The target is a bacterial ferritin-like domain-containing protein.

Target sequence: MPIQLEFSESMKRELQKIYSVEFTLADGLKMLSAMSQNPELKAALETHQRETEVHLERIRQICAKHGWSPIGMPSPAIRAMALEAMLTLAGPDPSPVVDAHIIAAAQKSEHFEMACYGFARQLAMLVGDEESAALLQQTLDEEKKTDELLTQIAESGINEAAASQADPQYALSHGTNARMF

Starting minibinder sequence: SDDEDDEGLTPEELEAKRRRARIRLAMMEFMIRMFMGEAVQRVESGEVTEEAAVEELQESIDEMLAIFTGN

The predicted pose of the binder on its target:
């Protein structure tokens, strides 16, 4: 079997795996947004949910170009991450601590996707499909951007809310964005 | 146990309790949709028969119920 045909088969299988991941996350991001309280977090999750629908379309376009179905074996990894997230999130009431766990769950899946898209992009290059590699790079960049945004939200907004709940005088002494009245 | 859940709740506490219930139902819906999607994908790809997929779906639902009843 020619080496490029073997890489083409790997590319097909990797894309089918990523499709199942994104399909699960499209629903999962809706649920995480619904569970979140912080408005910046909720908006970021809703924006990324819409990006995830675009990611699915890009995979369908690449598969159609190659005559492949995007449907293949579902990812055991995304199932395990979803179950782990539910074990953490099923009990507690909404709170800044729950928001921190929501961010962690979202970021874990994004880092898994970064690895998957990085490999898929390389496979596309190895088979000479530069157009598909560019689409996969675009998705990879969007996942990195979301990860950076979620880190910013975690470090600036949720930490301040948690500090204010633990010490009510914190908001008065630090001149937070809360009004002095 | 009833004292922890009872009618002494403020309007804000009662709304938070109702929101928690809605969130738990949304989580169950998400998990069921994920399990069904996996079953459909495996049947369509030829990995399993429809009968095997139904049996695995039942096992997945039992796992979900353990999450919500064991917490």

Every structure and every change in binding described here was predicted by computation, not measured.

## Mutant 1

The substitutions were M27G and R33Y, both in the binder's second helix. M27 lay against target M31, M35, M86, L89 and A90, and R33 formed a salt bridge with target D27. The call for this pair was that predicted binding fell sharply. The mutant could not be placed reliably, so its contacts were unknown. Glycine probably left a hydrophobic patch uncovered and loosened the helix, while tyrosine could not replace arginine's charge.

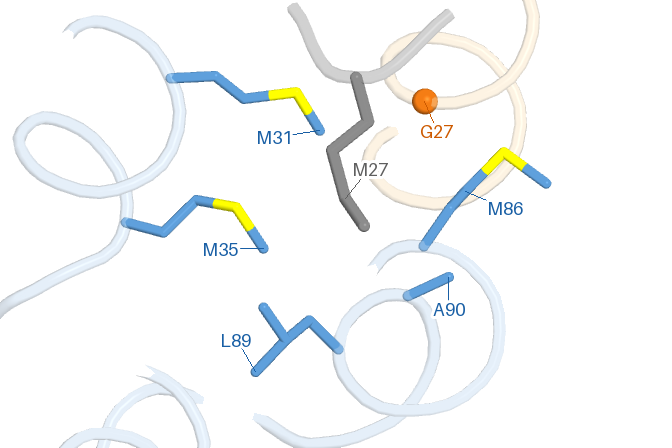
M27G beside target M31, M35, M86, L89 and A90, with the old side chain gray, the new one orange and target residues blue. Each close-up shows one of several predicted models, with close polar atoms joined by dashes; the text counts only contacts that most of the models share.

## Mutant 2

This mutant combined R24Q, M27L, F30Y and S45A. R24 hydrogen-bonded to the backbone of target A90, M27 covered the methionine-rich patch, F30 rested on target T24, D27, G28, M31 and A82, and S45 grazed target G72 and M73. With these substitutions, the modelled association seemed to deteriorate. No dependable pose emerged. Glutamine's shorter reach or tyrosine's extra hydroxyl may have been responsible.

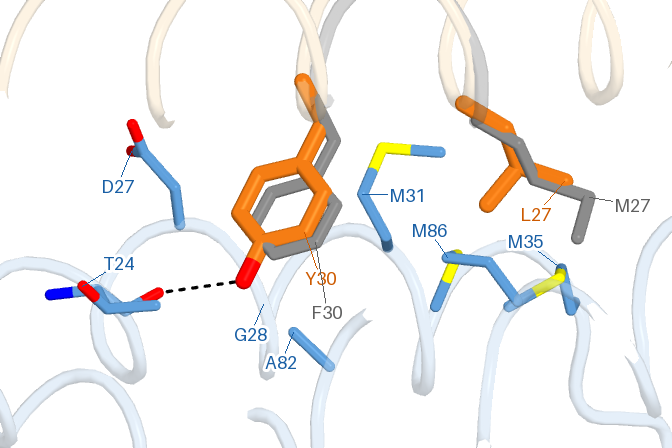
F30Y and M27L near target T24, D27, G28, M31, M35 and M86.

## Mutant 3

F30N replaced the ring lying over target G28, and I67V shortened a third-helix residue touching target L87. When both were made, predicted binding went down steeply, and the arrangement of the complex became uncertain. Glycine leaves a hollow in a helix surface that a flat ring can fill, and a small, polar asparagine probably could not.

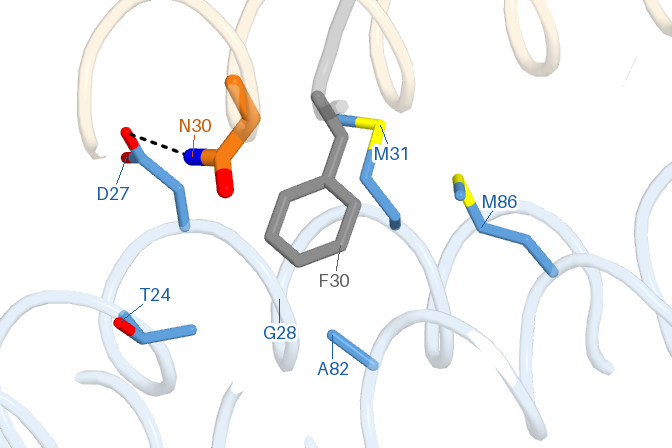
F30N opposite target T24, D27, G28, M31 and A82.

## Mutant 4

R33M and E38Q altered residues that formed salt bridges with target D27 and R79, respectively. E47K changed a loop residue against target M73, and I67D changed the contact with target L87. The computed verdict was a large loss of binding, with no trustworthy structure. Removing two ion pairs while putting a charge beside a leucine offered a plausible explanation.

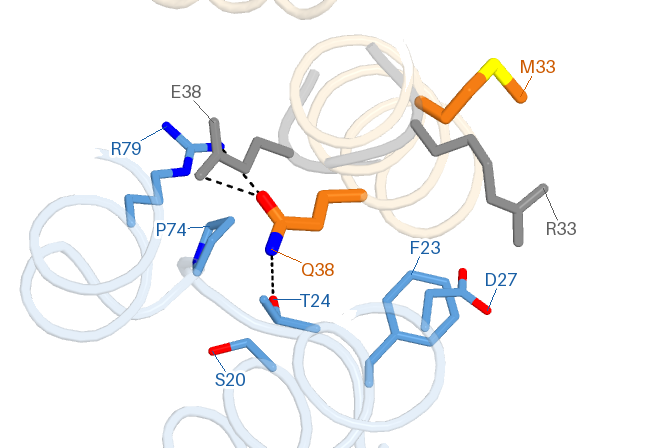
E38Q and R33M with target D27, P74 and R79.

## Mutant 5

M27Q and M31Y replaced two binder methionines, the first on the patch around target M31 and M35, the second against target M86. With this pair, the predicted association seemed to improve, and the mutant became the incumbent.

Q27 kept contact with target M31 and M35 and added a hydrogen bond to the backbone of target L89. Y31 reached target M31, A82 and M86, hydrogen-bonding to the backbone of the last two. Elsewhere, binder M64 and I67 met target M86 and binder R24 bonded to the backbone of target G91, while binder Q41 left target I71. Both new residues apparently suited a greasy surface with accessible backbone groups, though neither could be credited alone.

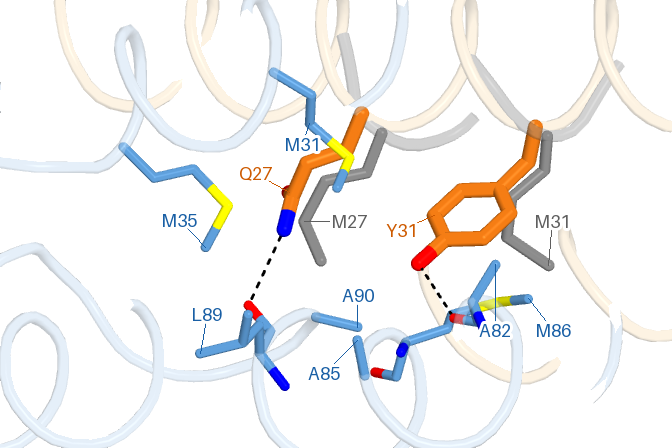
M27Q and M31Y among target M31, M35, A82, M86 and L89.

## Mutant 6

The substitutions were Q27E, F30R, Q41E and S45A. Q27 bonded to the backbone of target L89, F30 covered target G28, Q41 touched target P74, and S45 brushed target M73. When these were made, computed binding dropped far below the incumbent's, leaving the pose unresolved. Glutamate lacks glutamine's hydrogen-bond donor, and charges at positions 27 and 30 were probably costly to bury.

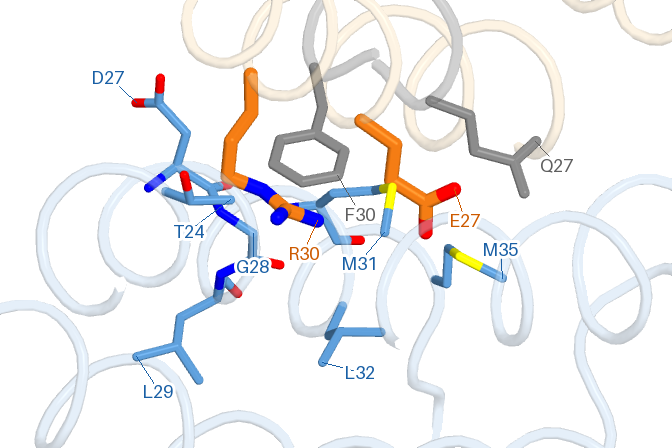
F30R and Q27E, overlaid on the earlier design's pose, near target D27, G28, M31 and M35.

## Mutant 7

F30V and Y31R replaced the neighbouring rings that shared target M31 and A82. R33L removed the partner of target D27, and Q41K changed a contact with target P74. The prediction was that binding was down by a wide margin. No reliable complex was obtained, plausibly because much of the central packing and a salt bridge disappeared together.

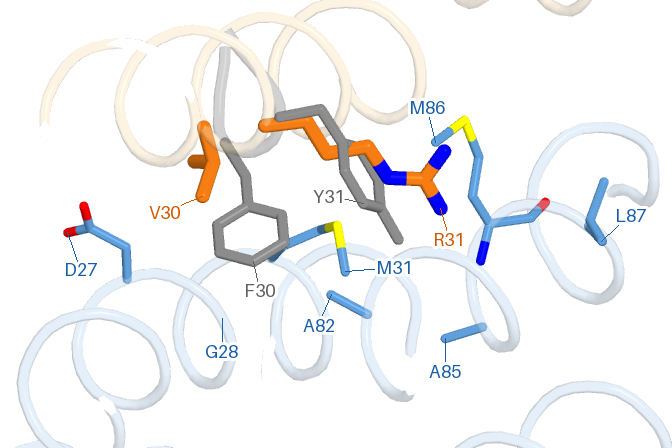
F30V and Y31R, overlaid on the earlier design's pose, near target G28, M31, A82 and M86.

## Mutant 8

F30L changed the ring over target G28, and E38W replaced a glutamate that lay against target P74 and paired with target R79. With these two, the modelled association deteriorated greatly, and the binder's position was left in doubt. Tryptophan could not supply the negative charge, and leucine may have fitted the shallow hollow poorly.

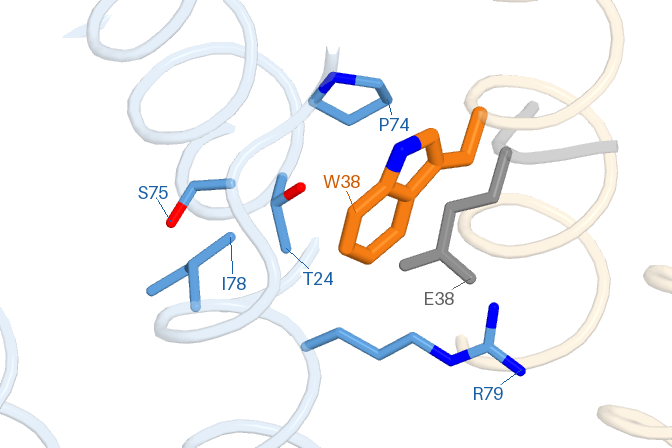
E38W beside target T24, P74, I78 and R79.

## Mutant 9

Y31H changed the ring bonded to the backbone of target A82 and M86, and F35Y added a hydroxyl to a ring touching target R79 and L83. When both were made, predicted binding went down.

H31 still touched target A82 and M86 but lost both hydrogen bonds and target M31. Y35 kept only target R79. Binder I23 slipped from target M35, although binder Q41 regained target I71. Histidine was probably too short to do tyrosine's job, but position 35 may also have contributed.

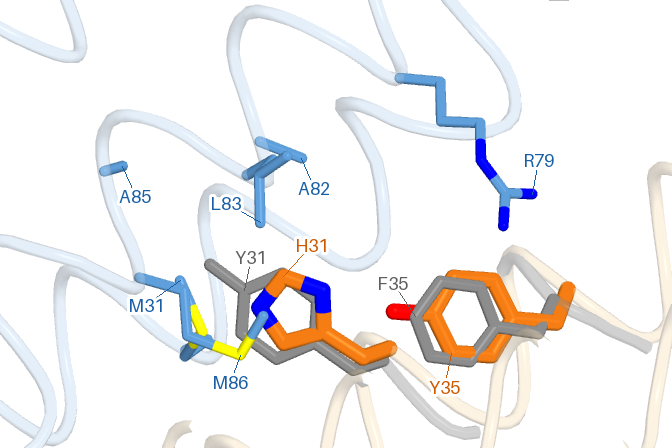
Y31H and F35Y with target M31, R79, A82, L83 and M86.

## Mutant 10

This mutant carried Q27Y, F30Q, R33S and M34W. Q27 lay on target M31 and M35, F30 covered target G28, R33 paired with target D27, and M34 touched target T24, R79 and A82. The call was a steep fall in predicted binding, without a credible pose. Bulky rings at 27 and 34 may have crowded the interface just as the other substitutions stripped away packing and charge.

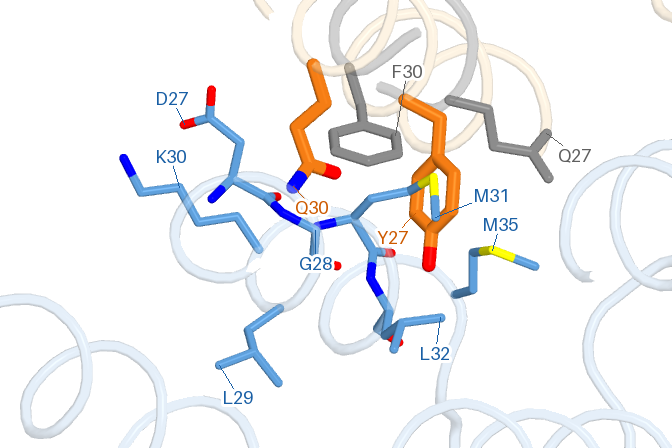
Q27Y and F30Q, overlaid on the earlier design's pose, near target D27, G28, M31 and M35.

## Mutant 11

R20K altered the salt-bridge partner of target D93, and F30L again replaced the ring over target G28. With this pair, the computed association weakened severely, and no placement could be trusted. Because lysine preserved the charge and F30L had also appeared in mutant 8, suspicion fell on the lost ring, though no mutant tested it alone.

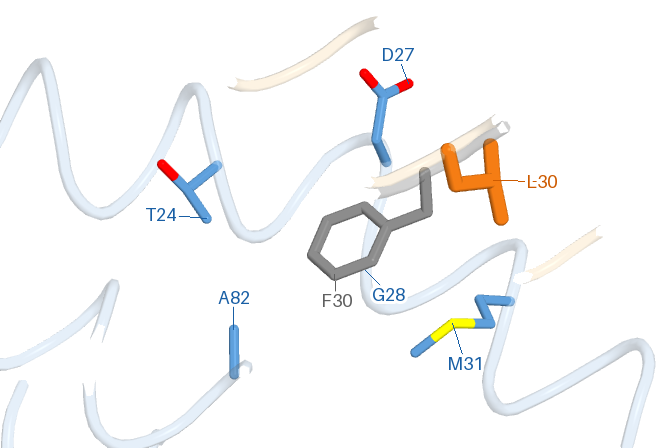
F30L facing target T24, D27, G28, M31 and A82.

## Mutant 12

F30R and Y31I replaced the central rings on target G28, M31, A82 and M86. Q41D and S45A changed peripheral residues beside target P74 and M73. When all four were made, predicted binding went down heavily, and the contacts could not be established. Arginine presumably suited the hollow poorly, and isoleucine had no group to make tyrosine's hydrogen bonds.

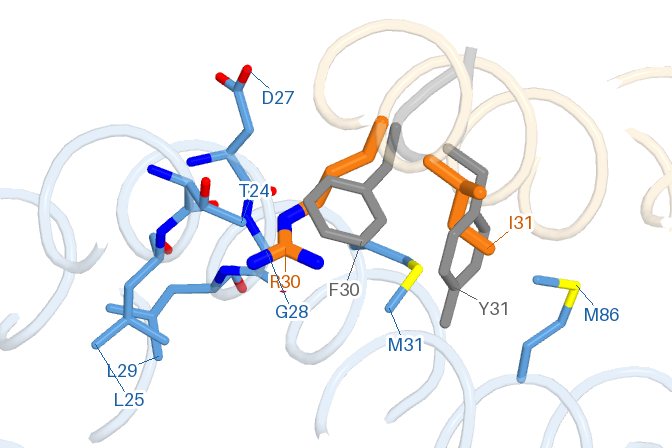
F30R and Y31I, overlaid on the earlier design's pose, near target D27, G28, M31 and M86.

## Mutant 13

The substitutions were R19K, R33T, F35K and E47D. R19 touched target P94, R33 paired with target D27, F35 lay on target R79 and L83, and E47 met target M73. The computed verdict was much weaker binding, with an undetermined pose. Two changes were conservative, so the likelier causes were the lost salt bridge and a lysine placed near the positive target R79.

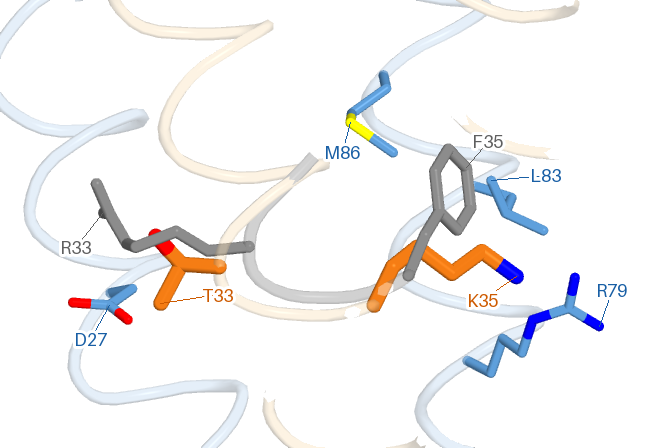
F35K and R33T with target D27, R79, L83 and M86.

## Mutant 14

R24V replaced an arginine hydrogen-bonded to the backbone of target A90, G91 and P92, and F35L replaced the ring on target R79 and L83. With these substitutions, the predicted association seemed to deteriorate drastically. No convincing structure resulted. Valine's side chain could not donate hydrogen bonds, and leucine probably covered less surface than phenylalanine.

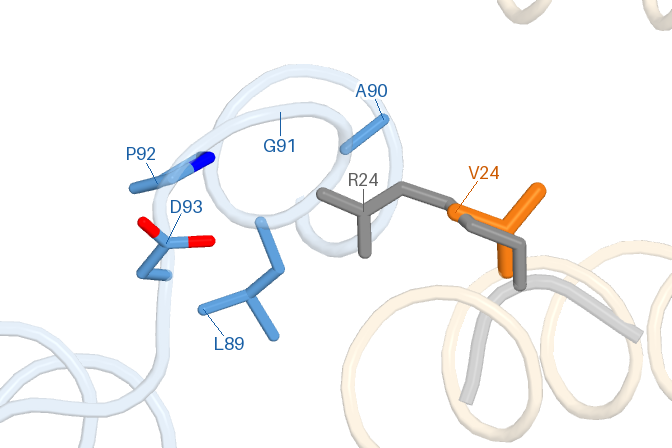
R24V beside target L89, A90, G91, P92 and D93.

## Mutant 15

This mutant combined E29R, M34F, G37N and R42K. E29 and G37 had no steady contact with the target, M34 touched target T24, R79 and A82, and R42 lay against target P74. When these were made, predicted binding went up, and the mutant became the incumbent.

R29 formed a second salt bridge to target D27, and N37 reached target F23. F34 kept target T24 and R79, and K42 kept target P74, while binder F30 and F34 both lacked the earlier contact with target A82. Turning an acid near target D27 into a base, and recruiting two idle positions, plausibly explained the gain, though the four effects were not separated.

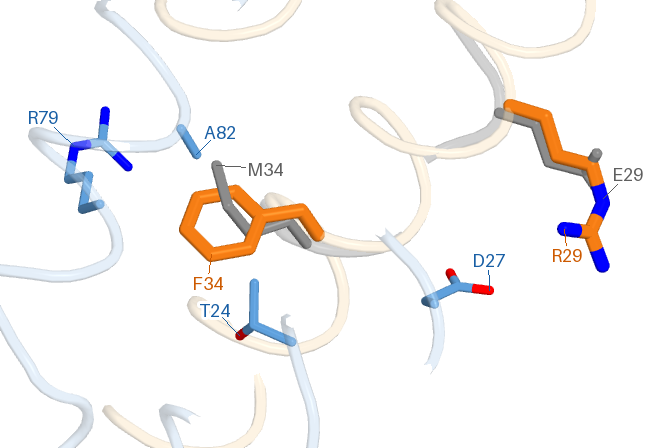
M34F and E29R with target T24, D27, R79 and A82.

## Mutant 16

Y31V replaced the ring spanning target M31, A82 and M86, and S60Y replaced a third-helix serine hydrogen-bonded to target R79. The call was that predicted binding was down.

V31 touched only target M86, and Y60 leaned on target R79 without the hydrogen bond. Binder F30 gained target M86 and binder R33 settled against target D27, but binder F35 and I67 lost target R79 and M86, respectively. The new packing apparently did not repay the lost hydrogen bonds and aromatic coverage at 31.

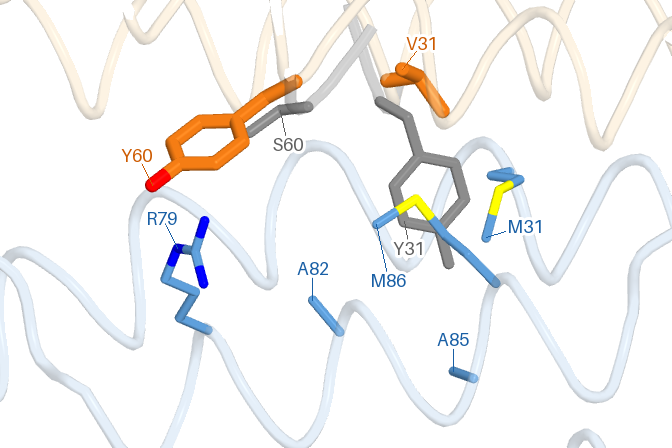
Y31V and S60Y with target M31, R79, A82 and M86.

## Mutant 17

E47Q neutralized the loop residue against target M73, and S60D put an acid where serine had hydrogen-bonded to target R79. With this pair, the modelled association seemed to improve, and the mutant became the incumbent.

Q47 stayed on target M73, and D60 formed a salt bridge with target R79, which binder F35 no longer touched. Upgrading a neutral hydrogen bond to an ion pair was the likely benefit, although E47Q may have helped.

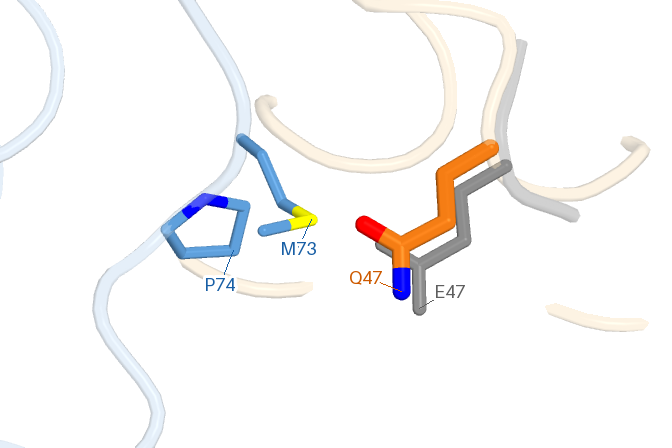
E47Q beside target M73 and P74.

## Mutant 18

I23Y enlarged a residue touching target M35 and P94, and F35Y changed the ring on target L83. When both were made, predicted binding stayed about the same, and the incumbent was retained.

Y23 added target A34 to the existing contacts, while Y35 traded target L83 for R79 and M86. Extra contacts thus brought no evident gain, perhaps because the effects cancelled. The tolerance of F35Y here also hinted that Y31H had caused the loss in mutant 9, although the backgrounds differed.

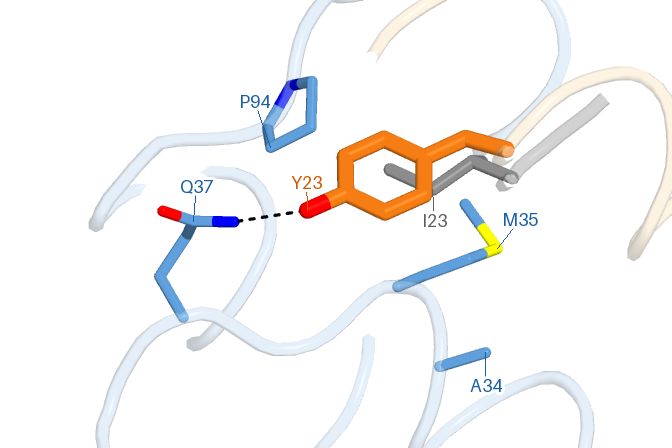
I23Y near target A34, M35, Q37 and P94.

## What the predictions favored

The best design was mutant 17, predicted to bind far better than the start through a confidently modelled interface. It carried M27Q, E29R, M31Y, M34F, G37N, R42K, E47Q and S60D.

Final sequence: SDDEDDEGLTPEELEAKRRRARIRLAQMRFYIRFFMNEAVQKVESGQVTEEAAVEELQEDIDEMLAIFTGN

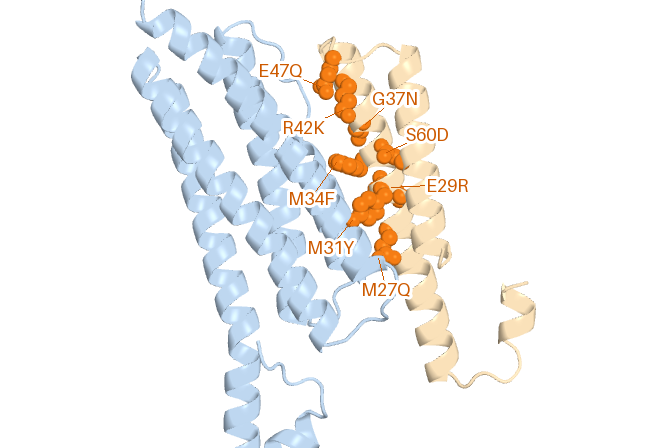
The final complex, with the target pale blue, the binder pale orange and side chains differing from the start as orange spheres.

The predictions favored an aromatic core on the binder's second helix, with F30 over target G28, Y31 against target M31, A82 and M86, and F34 and F35 alongside. At 27 and 31, they favored side chains that combined packing with hydrogen bonds to the target backbone. Hydrophobic M64, I67 and F68 on the binder's third helix covered the area around target M86, L87 and A90.

Around this core, they favored complementary charges: binder R29 and R33 for target D27, binder E38 and D60 for target R79, and binder R20 for target D93.

Every mutant that replaced binder F30, Y31, R33, E38 or R24 fared worse, though always in company with other substitutions. The predictions therefore argued against shrinking the central rings, burying charges on the methionine-rich surface, and giving up salt bridges or backbone hydrogen bonds for hydrophobic contact alone.